Mutating an antibody Fv against exodeoxyribonuclease 7 small subunit

The target is exodeoxyribonuclease 7 small subunit from a Clostridiales bacterium: MSQTKQTYAQAVKRLEEIADILEKGEAPLEESMKLYEESVKLSDFCYKQLDEYKAKIEILSKEEKND

The starting binder has a heavy chain (HC) and a light chain (LC), each numbered sequentially: VH: EVQLVESGGGLVQPGGSLRLSCAASGFTSNVNPIHWVRQAPGQGLEWVAYIFPLYGTISYADSVKGRFTISADTSKNTAYLQMNSLRAEDTAVYYCARDKMLVSSGGLTLALLYWGQGTLVTVSS VL: DIQMTQSPSSLSASVGDRVTITCRASQSIYSRLAWYQQKPGKAPKLLIYSASTLQSGVPSRFSGSRSGTDFTLTISSLQPEDFATYYCQQAFWGSGEATFGQGTKVEIK

Folding the sequences together gives this model.
């Protein structure tokens, strides 16, 4: 949990930084393209991590009730 | 401060052509996708096309593919929709809309935060 | 491509009612879903993004939720200004279409 939570939090923070850079419109074209590509990968990572975390919590909650 | 203004709508005969413009002002960046979304009288929203100006990538709804062409002039902050071979079912209010990159604890999304007020296209004999 | 199936197509409700509108994606889109409100003669207005995050200035009576590919917009206590048509949209990144649901008209009873 700790490593995944830290990695997820860093990804969200990086996405916020990328969004800010792109919204200012001052980055060169090639840098902007790389930032968008990075944001797609980080976003897929973030959404996937939340789904996996949510699924783990649901399993643990069900196992507790069955005990 | 930020605005999207559509223009170029009007009355046209079936088989005719029109070019719509979407002028953006007040934006500090023009890298996010720009969309055309239409709404026929009494109907729901229909996505038509987008252009991603940063990459020059384009996508169309099947209903307009081959007849409509989207383009952008980033130096003028303007997107265009060239509509050819118009049909009666193309009659609609045409909105342009611009994505905003929105980040939350759930990750990232693009959502249409910015909309113009629309321009009416009527295709009729 | 991804289809967005929205239900109901219309509903009648009274001020103060709890209103629930659903949207189903034909494939997983994670939480990449937005909700829009449209009043007659006006452009759509963004209400919710990322399935559950309220856009700035949207009243807290609006909420969104997700279960798998099923998404829900809820108005906890309907107000007179909430009579409108609501659309879900797959928020998309990189390729494909930005498909809308067919809309849900909320009418005064």
């Amino acid at each position: 949990m700790s490593q995944t939570k830290q990695t997820y939090a860093q990804a969200v923070k990086r996405l916020e930084e990328i969004a800010d850079i792109l919204e200012k419109g001052e980055a060169p074209l090639e840098e902007s393209m790389k930032l968008y590509e990075e944001s797609v990968k980080l976003s897929d990572f973030c959404y996937k991590q939340l789904d996996e975390y949510k699924a783990k919590i649901e399993i643990l909650s069900k196992e507790e009730k069955n005990d | 401060e930020v605005q999207l203004v559509e223009s170029g709508g009007g009355l046209v005969q079936p088989g005719g052509s029109l070019r719509l413009s979407c002028a953006a002002s007040g934006f500090t960046s023009n890298v996010n996708p720009i969309h055309w979304v239409r709404q026929a009288p009494g109907q729901g929203l229909e996505w038509v096309a987008y252009i991603f100006p940063l990459y020059g990538t384009i996508s169309y709804a099947d209903s307009v593919k081959g007849r409509f062409t989207i383009s952008a002039d980033t130096s003028k902050n303007t997107a265009y929709l060239q509509m050819n071979s118009l049909r009666a079912e193309d009659t609609a209010v045409y909105y342009c809309a611009r994505d905003k990159m929105l980040v939350s604890s759930g990750g990232l999304t693009l959502a249409l935060l910015y909309w113009g007020q629309g321009t009416l296209v009527t295709v009729s004999s | 491509d991804i289809q967005m199936t929205q239900s109901p197509s219309s509903l009648s409700a009274s001020v103060g009612d709890r209103v629930t509108i659903t949207c189903r994606a034909s494939q997983s889109i994670y939480s990449r879903l937005a909700w829009y409100q449209q009043k007659p003669g006006k452009a759509p207005k963004l209400l919710i993004y990322s399935a559950s995050t309220l856009q700035s200035g949207v009243p807290s009576r609006f909420s969104g939720s997700r279960s798998g590919t099923d998404f829900t917009l809820t108005i906890s206590s309907l107000q007179p200004e909430d009579f409108a048509t609501y659309y879900c949209q797959q928020a998309f990144w990189g390729s494909g279409e930005a498909t809308f649901g067919q809309g849900t008209k909320v009418e005064i009873k």

All structures and outcomes here are computed predictions, untested by experiment.

Problem. In the starting design, the first parent, HC Leu54 in CDR-H2 rests against target Ser32, Met33 and Tyr36. How does predicted binding shift, if at all, with HC Leu54Val?

Solution. It shifts downward, so the parent stays. Valine reaches the same residues, and LC Trp93 gains contact with target Ser43. The shorter side chain may fill the patch less snugly.

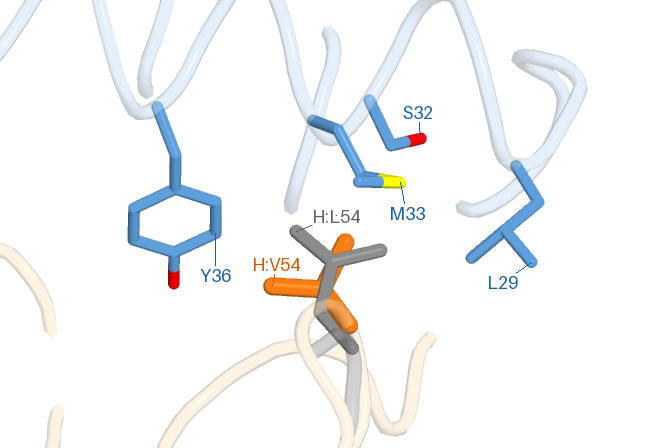
HC Leu54Val beside target Ser32, Met33 and Tyr36, with the old side chain gray, the new one orange and target residues blue. Here and below, any dashes link polar atoms that lie close in one sampled model; the text counts only contacts that most of the models share.

Problem. HC Tyr55 lies against target Met33 and Tyr36 and hydrogen-bonds to the Met33 backbone. If the binder carried HC Tyr55Gly, would predicted binding get stronger?

Solution. No, it would weaken, and the variant cannot be placed reliably. Glycine has neither ring nor hydroxyl, so both packing and hydrogen bond are presumably lost.

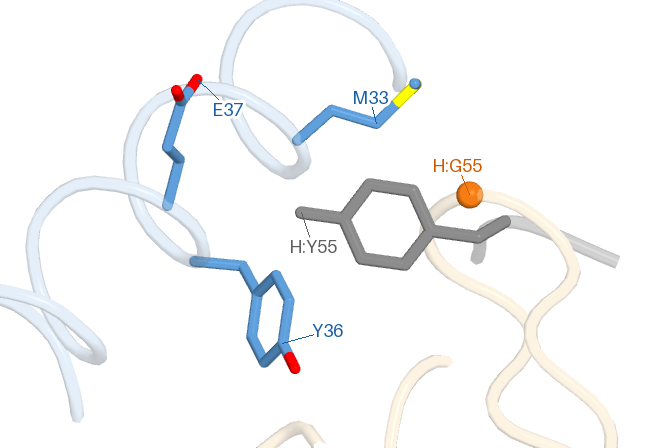
HC Tyr55Gly with target Met33, Tyr36 and Glu37.

Problem. HC Lys100 in CDR-H3 forms a salt bridge with target Glu23. If HC Lys100Asn were the only difference from the parent, would predicted binding remain the same?

Solution. No, it would decrease, with no dependable binding geometry. Asparagine is shorter and neutral, which probably leaves the glutamate without a partner.

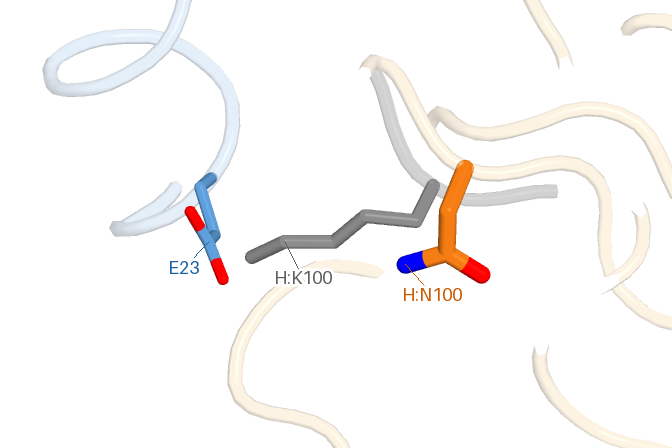
HC Lys100Asn with target Glu23.

Problem. HC Asn32 in CDR-H1 hydrogen-bonds to target Tyr36. Which way, if either, does HC Asn32Asp move modelled binding?

Solution. It moves downward. Aspartate keeps that bond, but HC Ser29 loses its hydrogen bond to the target Leu22 backbone. A negative charge near target Glu23 may unsettle the loop.

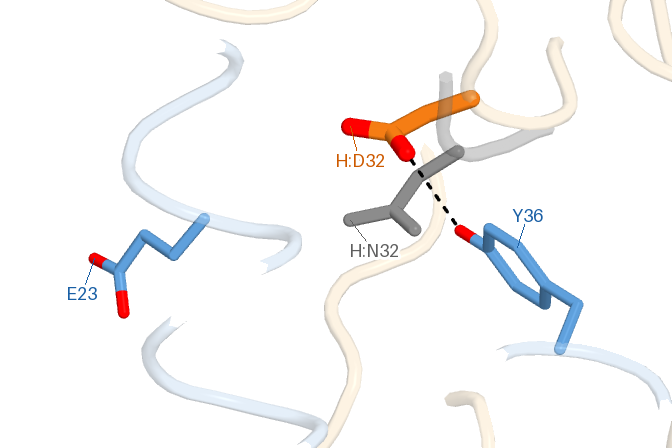
HC Asn32Asp with target Glu23 and Tyr36.

Problem. LC Ser50 in CDR-L2 only grazes target Tyr47. Would LC Ser50Ala be expected to strengthen binding?

Solution. No, predicted binding would weaken instead. Alanine grazes Tyr47 too, so the contacts do not explain the drop, though the hydroxyl may be useful beside the tyrosine.

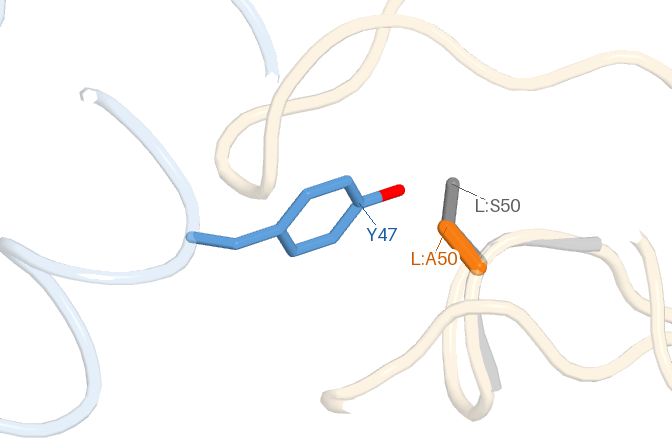
LC Ser50Ala with target Tyr47.

Problem. HC Leu113 in CDR-H3 makes no lasting contact with the target. With HC Leu113Asp as the only change, would computed binding stay the same?

Solution. No, it would fall sharply, and the variant's placement is uncertain. Leucine may support the loop from within the antibody, where a charge would be poorly tolerated.

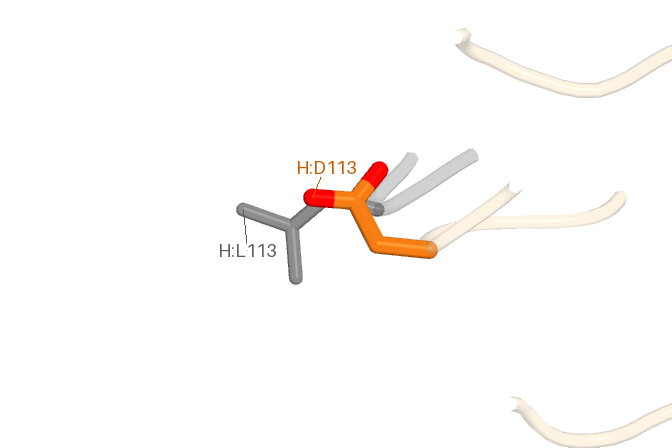
HC Leu113Asp, with no target residue near enough to draw.

Problem. LC Trp93 in CDR-L3 leans on target Tyr36 and Val40. How does predicted binding shift, if at all, with LC Trp93Tyr?

Solution. It hardly shifts, and the parent is retained. Tyrosine keeps the Tyr36 contact and loses Val40, suggesting that tryptophan's large ring is not essential.

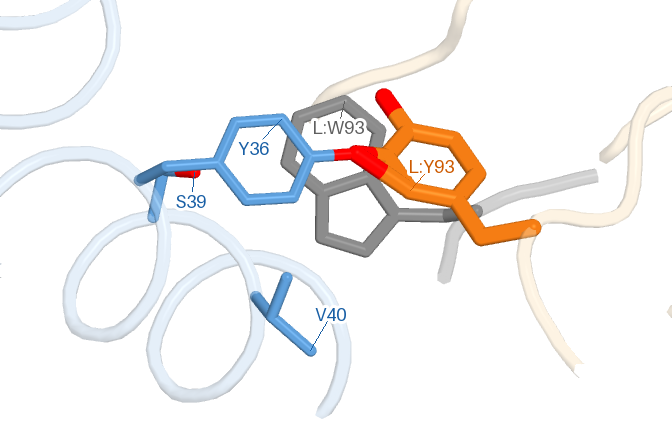
LC Trp93Tyr with target Tyr36, Ser39 and Val40.

Problem. HC Met101 nestles against target Ala19, Leu22 and Tyr36. If the binder carried HC Met101Val, would modelled binding get stronger?

Solution. No, it would weaken, and no trustworthy arrangement emerges. Short, branched valine probably cannot span these residues as flexible methionine does.

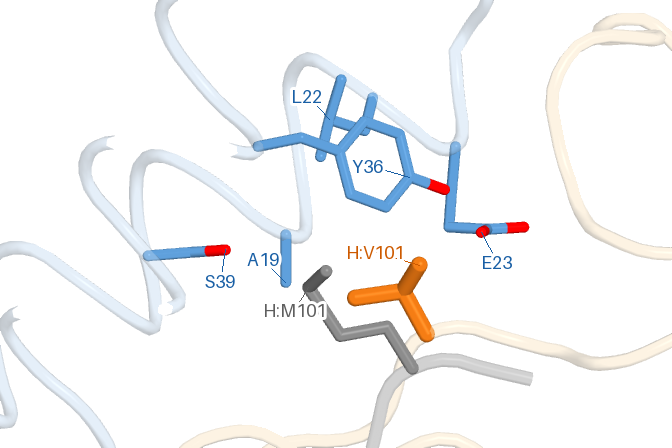
HC Met101Val with target Ala19, Leu22 and Tyr36.

Problem. HC Ser29 hydrogen-bonds to the backbone of target Leu22 and touches target Glu23. If HC Ser29Val were the only difference, would predicted binding remain the same?

Solution. No, it would decrease, leaving the binding mode unresolved. Valine lacks the hydroxyl that likely secures the exposed backbone at this helix end.

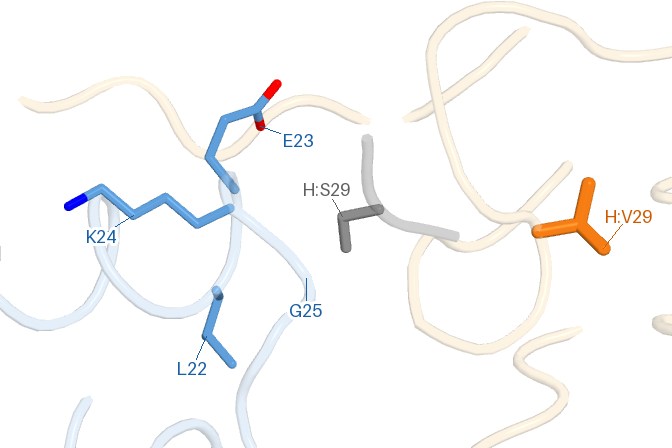
HC Ser29Val laid onto the parent's pose, with target Leu22, Glu23, Lys24 and Gly25.

Problem. HC Gly107 in CDR-H3 brushes target Cys46 and Tyr47. Does computed binding shift with HC Gly107Asp?

Solution. It shifts steeply downward, without a credible placement on the target. Aspartate may force bulk and charge into a tight, largely nonpolar spot, or disturb a turn that needs glycine.

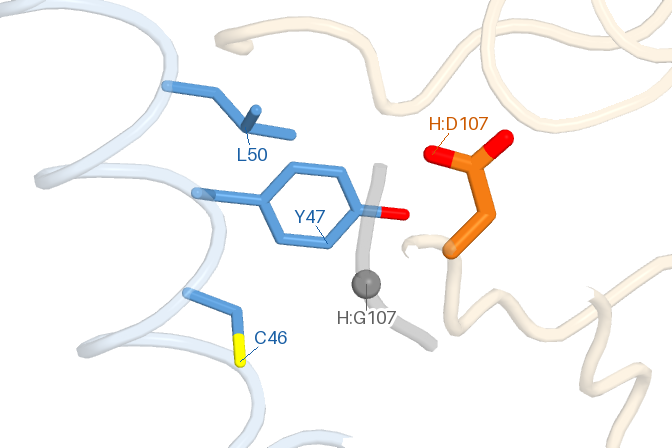
HC Gly107Asp with target Cys46, Tyr47 and Leu50.

Problem. HC Leu108 contacts target Leu15 and makes backbone hydrogen bonds with target Ser43 and Tyr47. Would HC Leu108Ala strengthen predicted binding?

Solution. Yes, it would get stronger, and this variant becomes the parent. Alanine keeps all those interactions, while HC Thr28 gains contact with target Lys24 and HC Met101 with target Ser39. Less bulk may let the loop seat better.

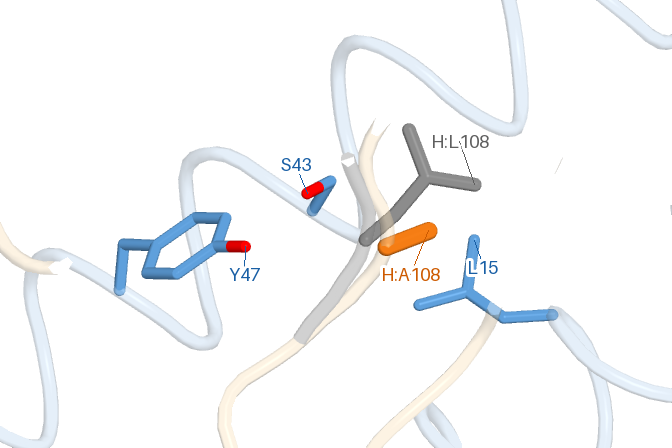
HC Leu108Ala with target Leu15, Ser43 and Tyr47.

Problem. HC Val103 sits against target Leu15 and Glu16. If HC Val103Tyr were the only difference from this parent, would modelled binding remain the same?

Solution. No, it would decrease greatly, and the complex is no longer predicted with confidence. The ring is probably too large for a position so close to the helix.

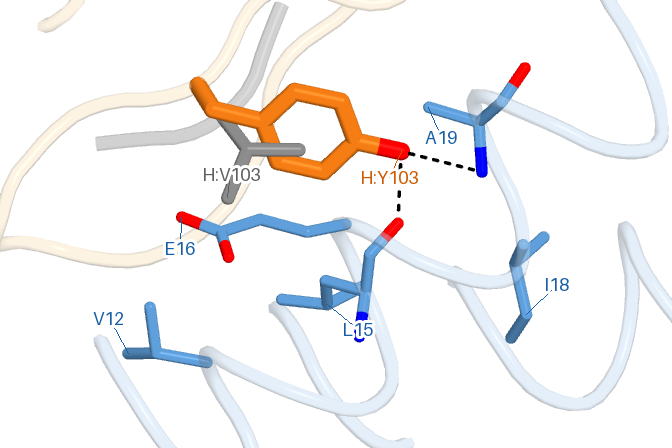
HC Val103Tyr with target Val12, Leu15, Glu16 and Ala19.

Problem. HC Gly106 makes only glancing contact with target Tyr8, Cys46, Tyr47 and Leu50. How does predicted binding shift, if at all, with HC Gly106Val?

Solution. It shifts upward, and the mutation joins HC Leu108Ala in the parent. Valine presses against Tyr47 and Leu50 and makes a backbone hydrogen bond with Tyr8, although HC Thr28 loses target Lys24. It likely fills a hydrophobic space that glycine leaves empty.

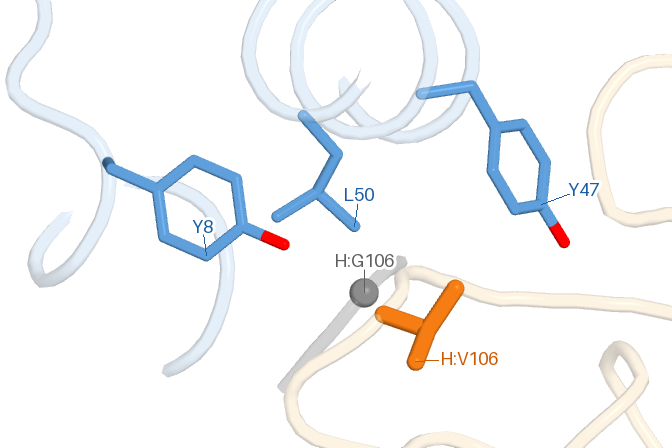
HC Gly106Val with target Tyr8, Tyr47 and Leu50.

Problem. In this parent, HC Val103 still meets target Leu15 and Glu16. If the binder now carried HC Val103Tyr, would predicted binding get stronger?

Solution. No, it would weaken severely, again with no reliable placement. The change at HC position 106 apparently makes no room for the ring.

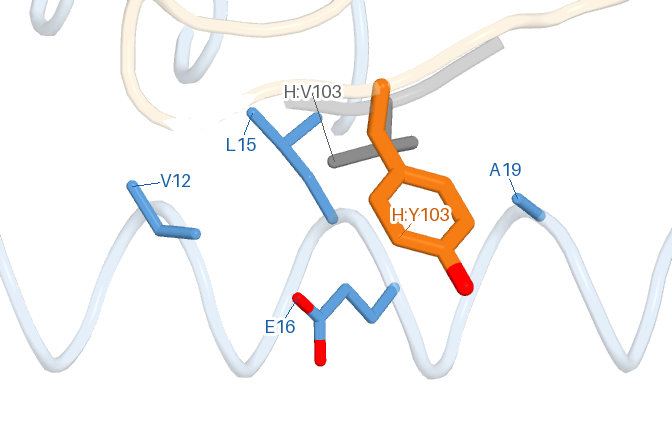
HC Val103Tyr with target Val12, Leu15, Glu16 and Ala19.

Problem. HC Leu110 in CDR-H3 touches target Tyr36. With HC Leu110Phe as the only change, would computed binding stay the same?

Solution. No, it would drop heavily. Phenylalanine still touches Tyr36, but HC Leu54 and HC Met101 both lose that residue, and HC Met101 trades target Leu22 for Ile18. The larger side chain seems to displace its neighbours.

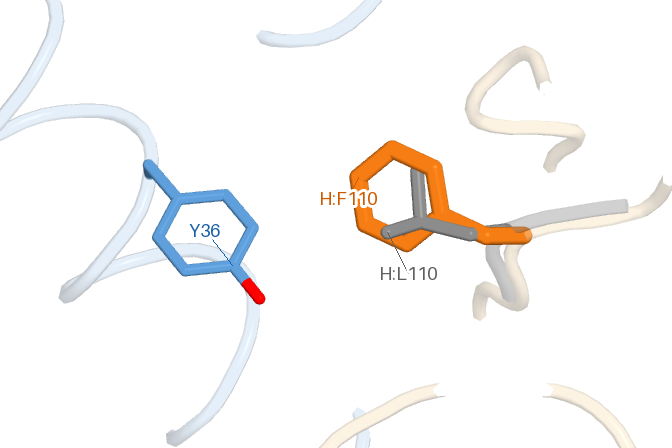
HC Leu110Phe with target Tyr36.

Problem. In the current parent, LC Trp93 rests on target Val40. Which way, if either, does LC Trp93Leu move predicted binding?

Solution. It moves upward, and the mutation is kept. Leucine contacts target Ser39 and Val40 and makes a backbone hydrogen bond with target Tyr36. A compact aliphatic side chain may approach the helix more closely than either aromatic residue.

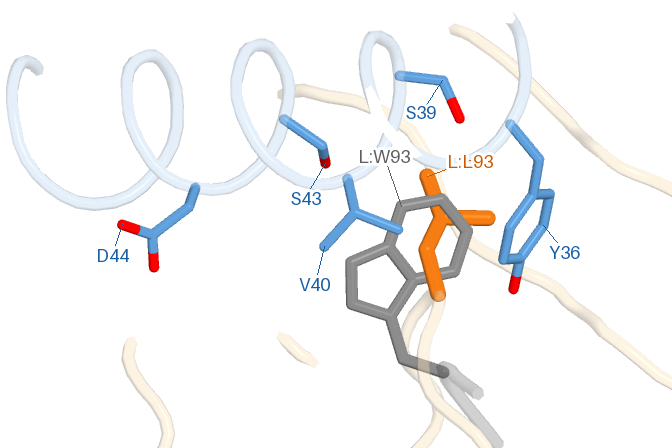
LC Trp93Leu with target Tyr36, Ser39 and Val40.

The best design overall carries HC Gly106Val, HC Leu108Ala and LC Trp93Leu: VH: EVQLVESGGGLVQPGGSLRLSCAASGFTSNVNPIHWVRQAPGQGLEWVAYIFPLYGTISYADSVKGRFTISADTSKNTAYLQMNSLRAEDTAVYYCARDKMLVSSVGATLALLYWGQGTLVTVSS VL: DIQMTQSPSSLSASVGDRVTITCRASQSIYSRLAWYQQKPGKAPKLLIYSASTLQSGVPSRFSGSRSGTDFTLTISSLQPEDFATYYCQQAFLGSGEATFGQGTKVEIK

It is predicted to bind far better than the starting design, though its modelled interface is only moderately certain.

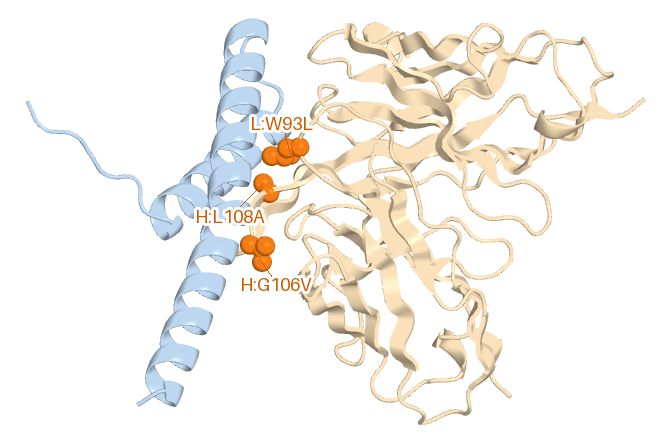
The whole final complex, with the target pale blue, the binder pale orange and side chains that differ from the start as orange spheres.

The predictions favor closely fitted hydrophobic side chains against the target's helices. In CDR-H3, that means methionine at HC 101 reaching target Ala19 and Tyr36, valine at HC 103 beside target Leu15, and valine at HC 106 against target Tyr47 and Leu50. HC 107 does best as glycine and HC 108 as alanine. Around target Met33, Tyr36 and Val40, the preferred residues are HC Leu54, HC Tyr55, HC Leu110 and LC Leu93.

Polar residues complete the predicted interface. HC Ser29 bonds to the target Leu22 backbone, and LC Ser50 to target Tyr47 in the final model. LC Arg32 and LC Arg66, neither tested by mutation, pair with target Asp44 and Asp51. HC Lys100 and HC Asn32 outperform their replacements, although their initial bonds are absent from the final model.

The predictions disfavor larger aromatic residues at HC 103 and 110, aspartate at HC 32, 107 and 113, shorter side chains at HC 54, 55, 100 and 101, and loss of the hydroxyl at HC 29 or LC 50.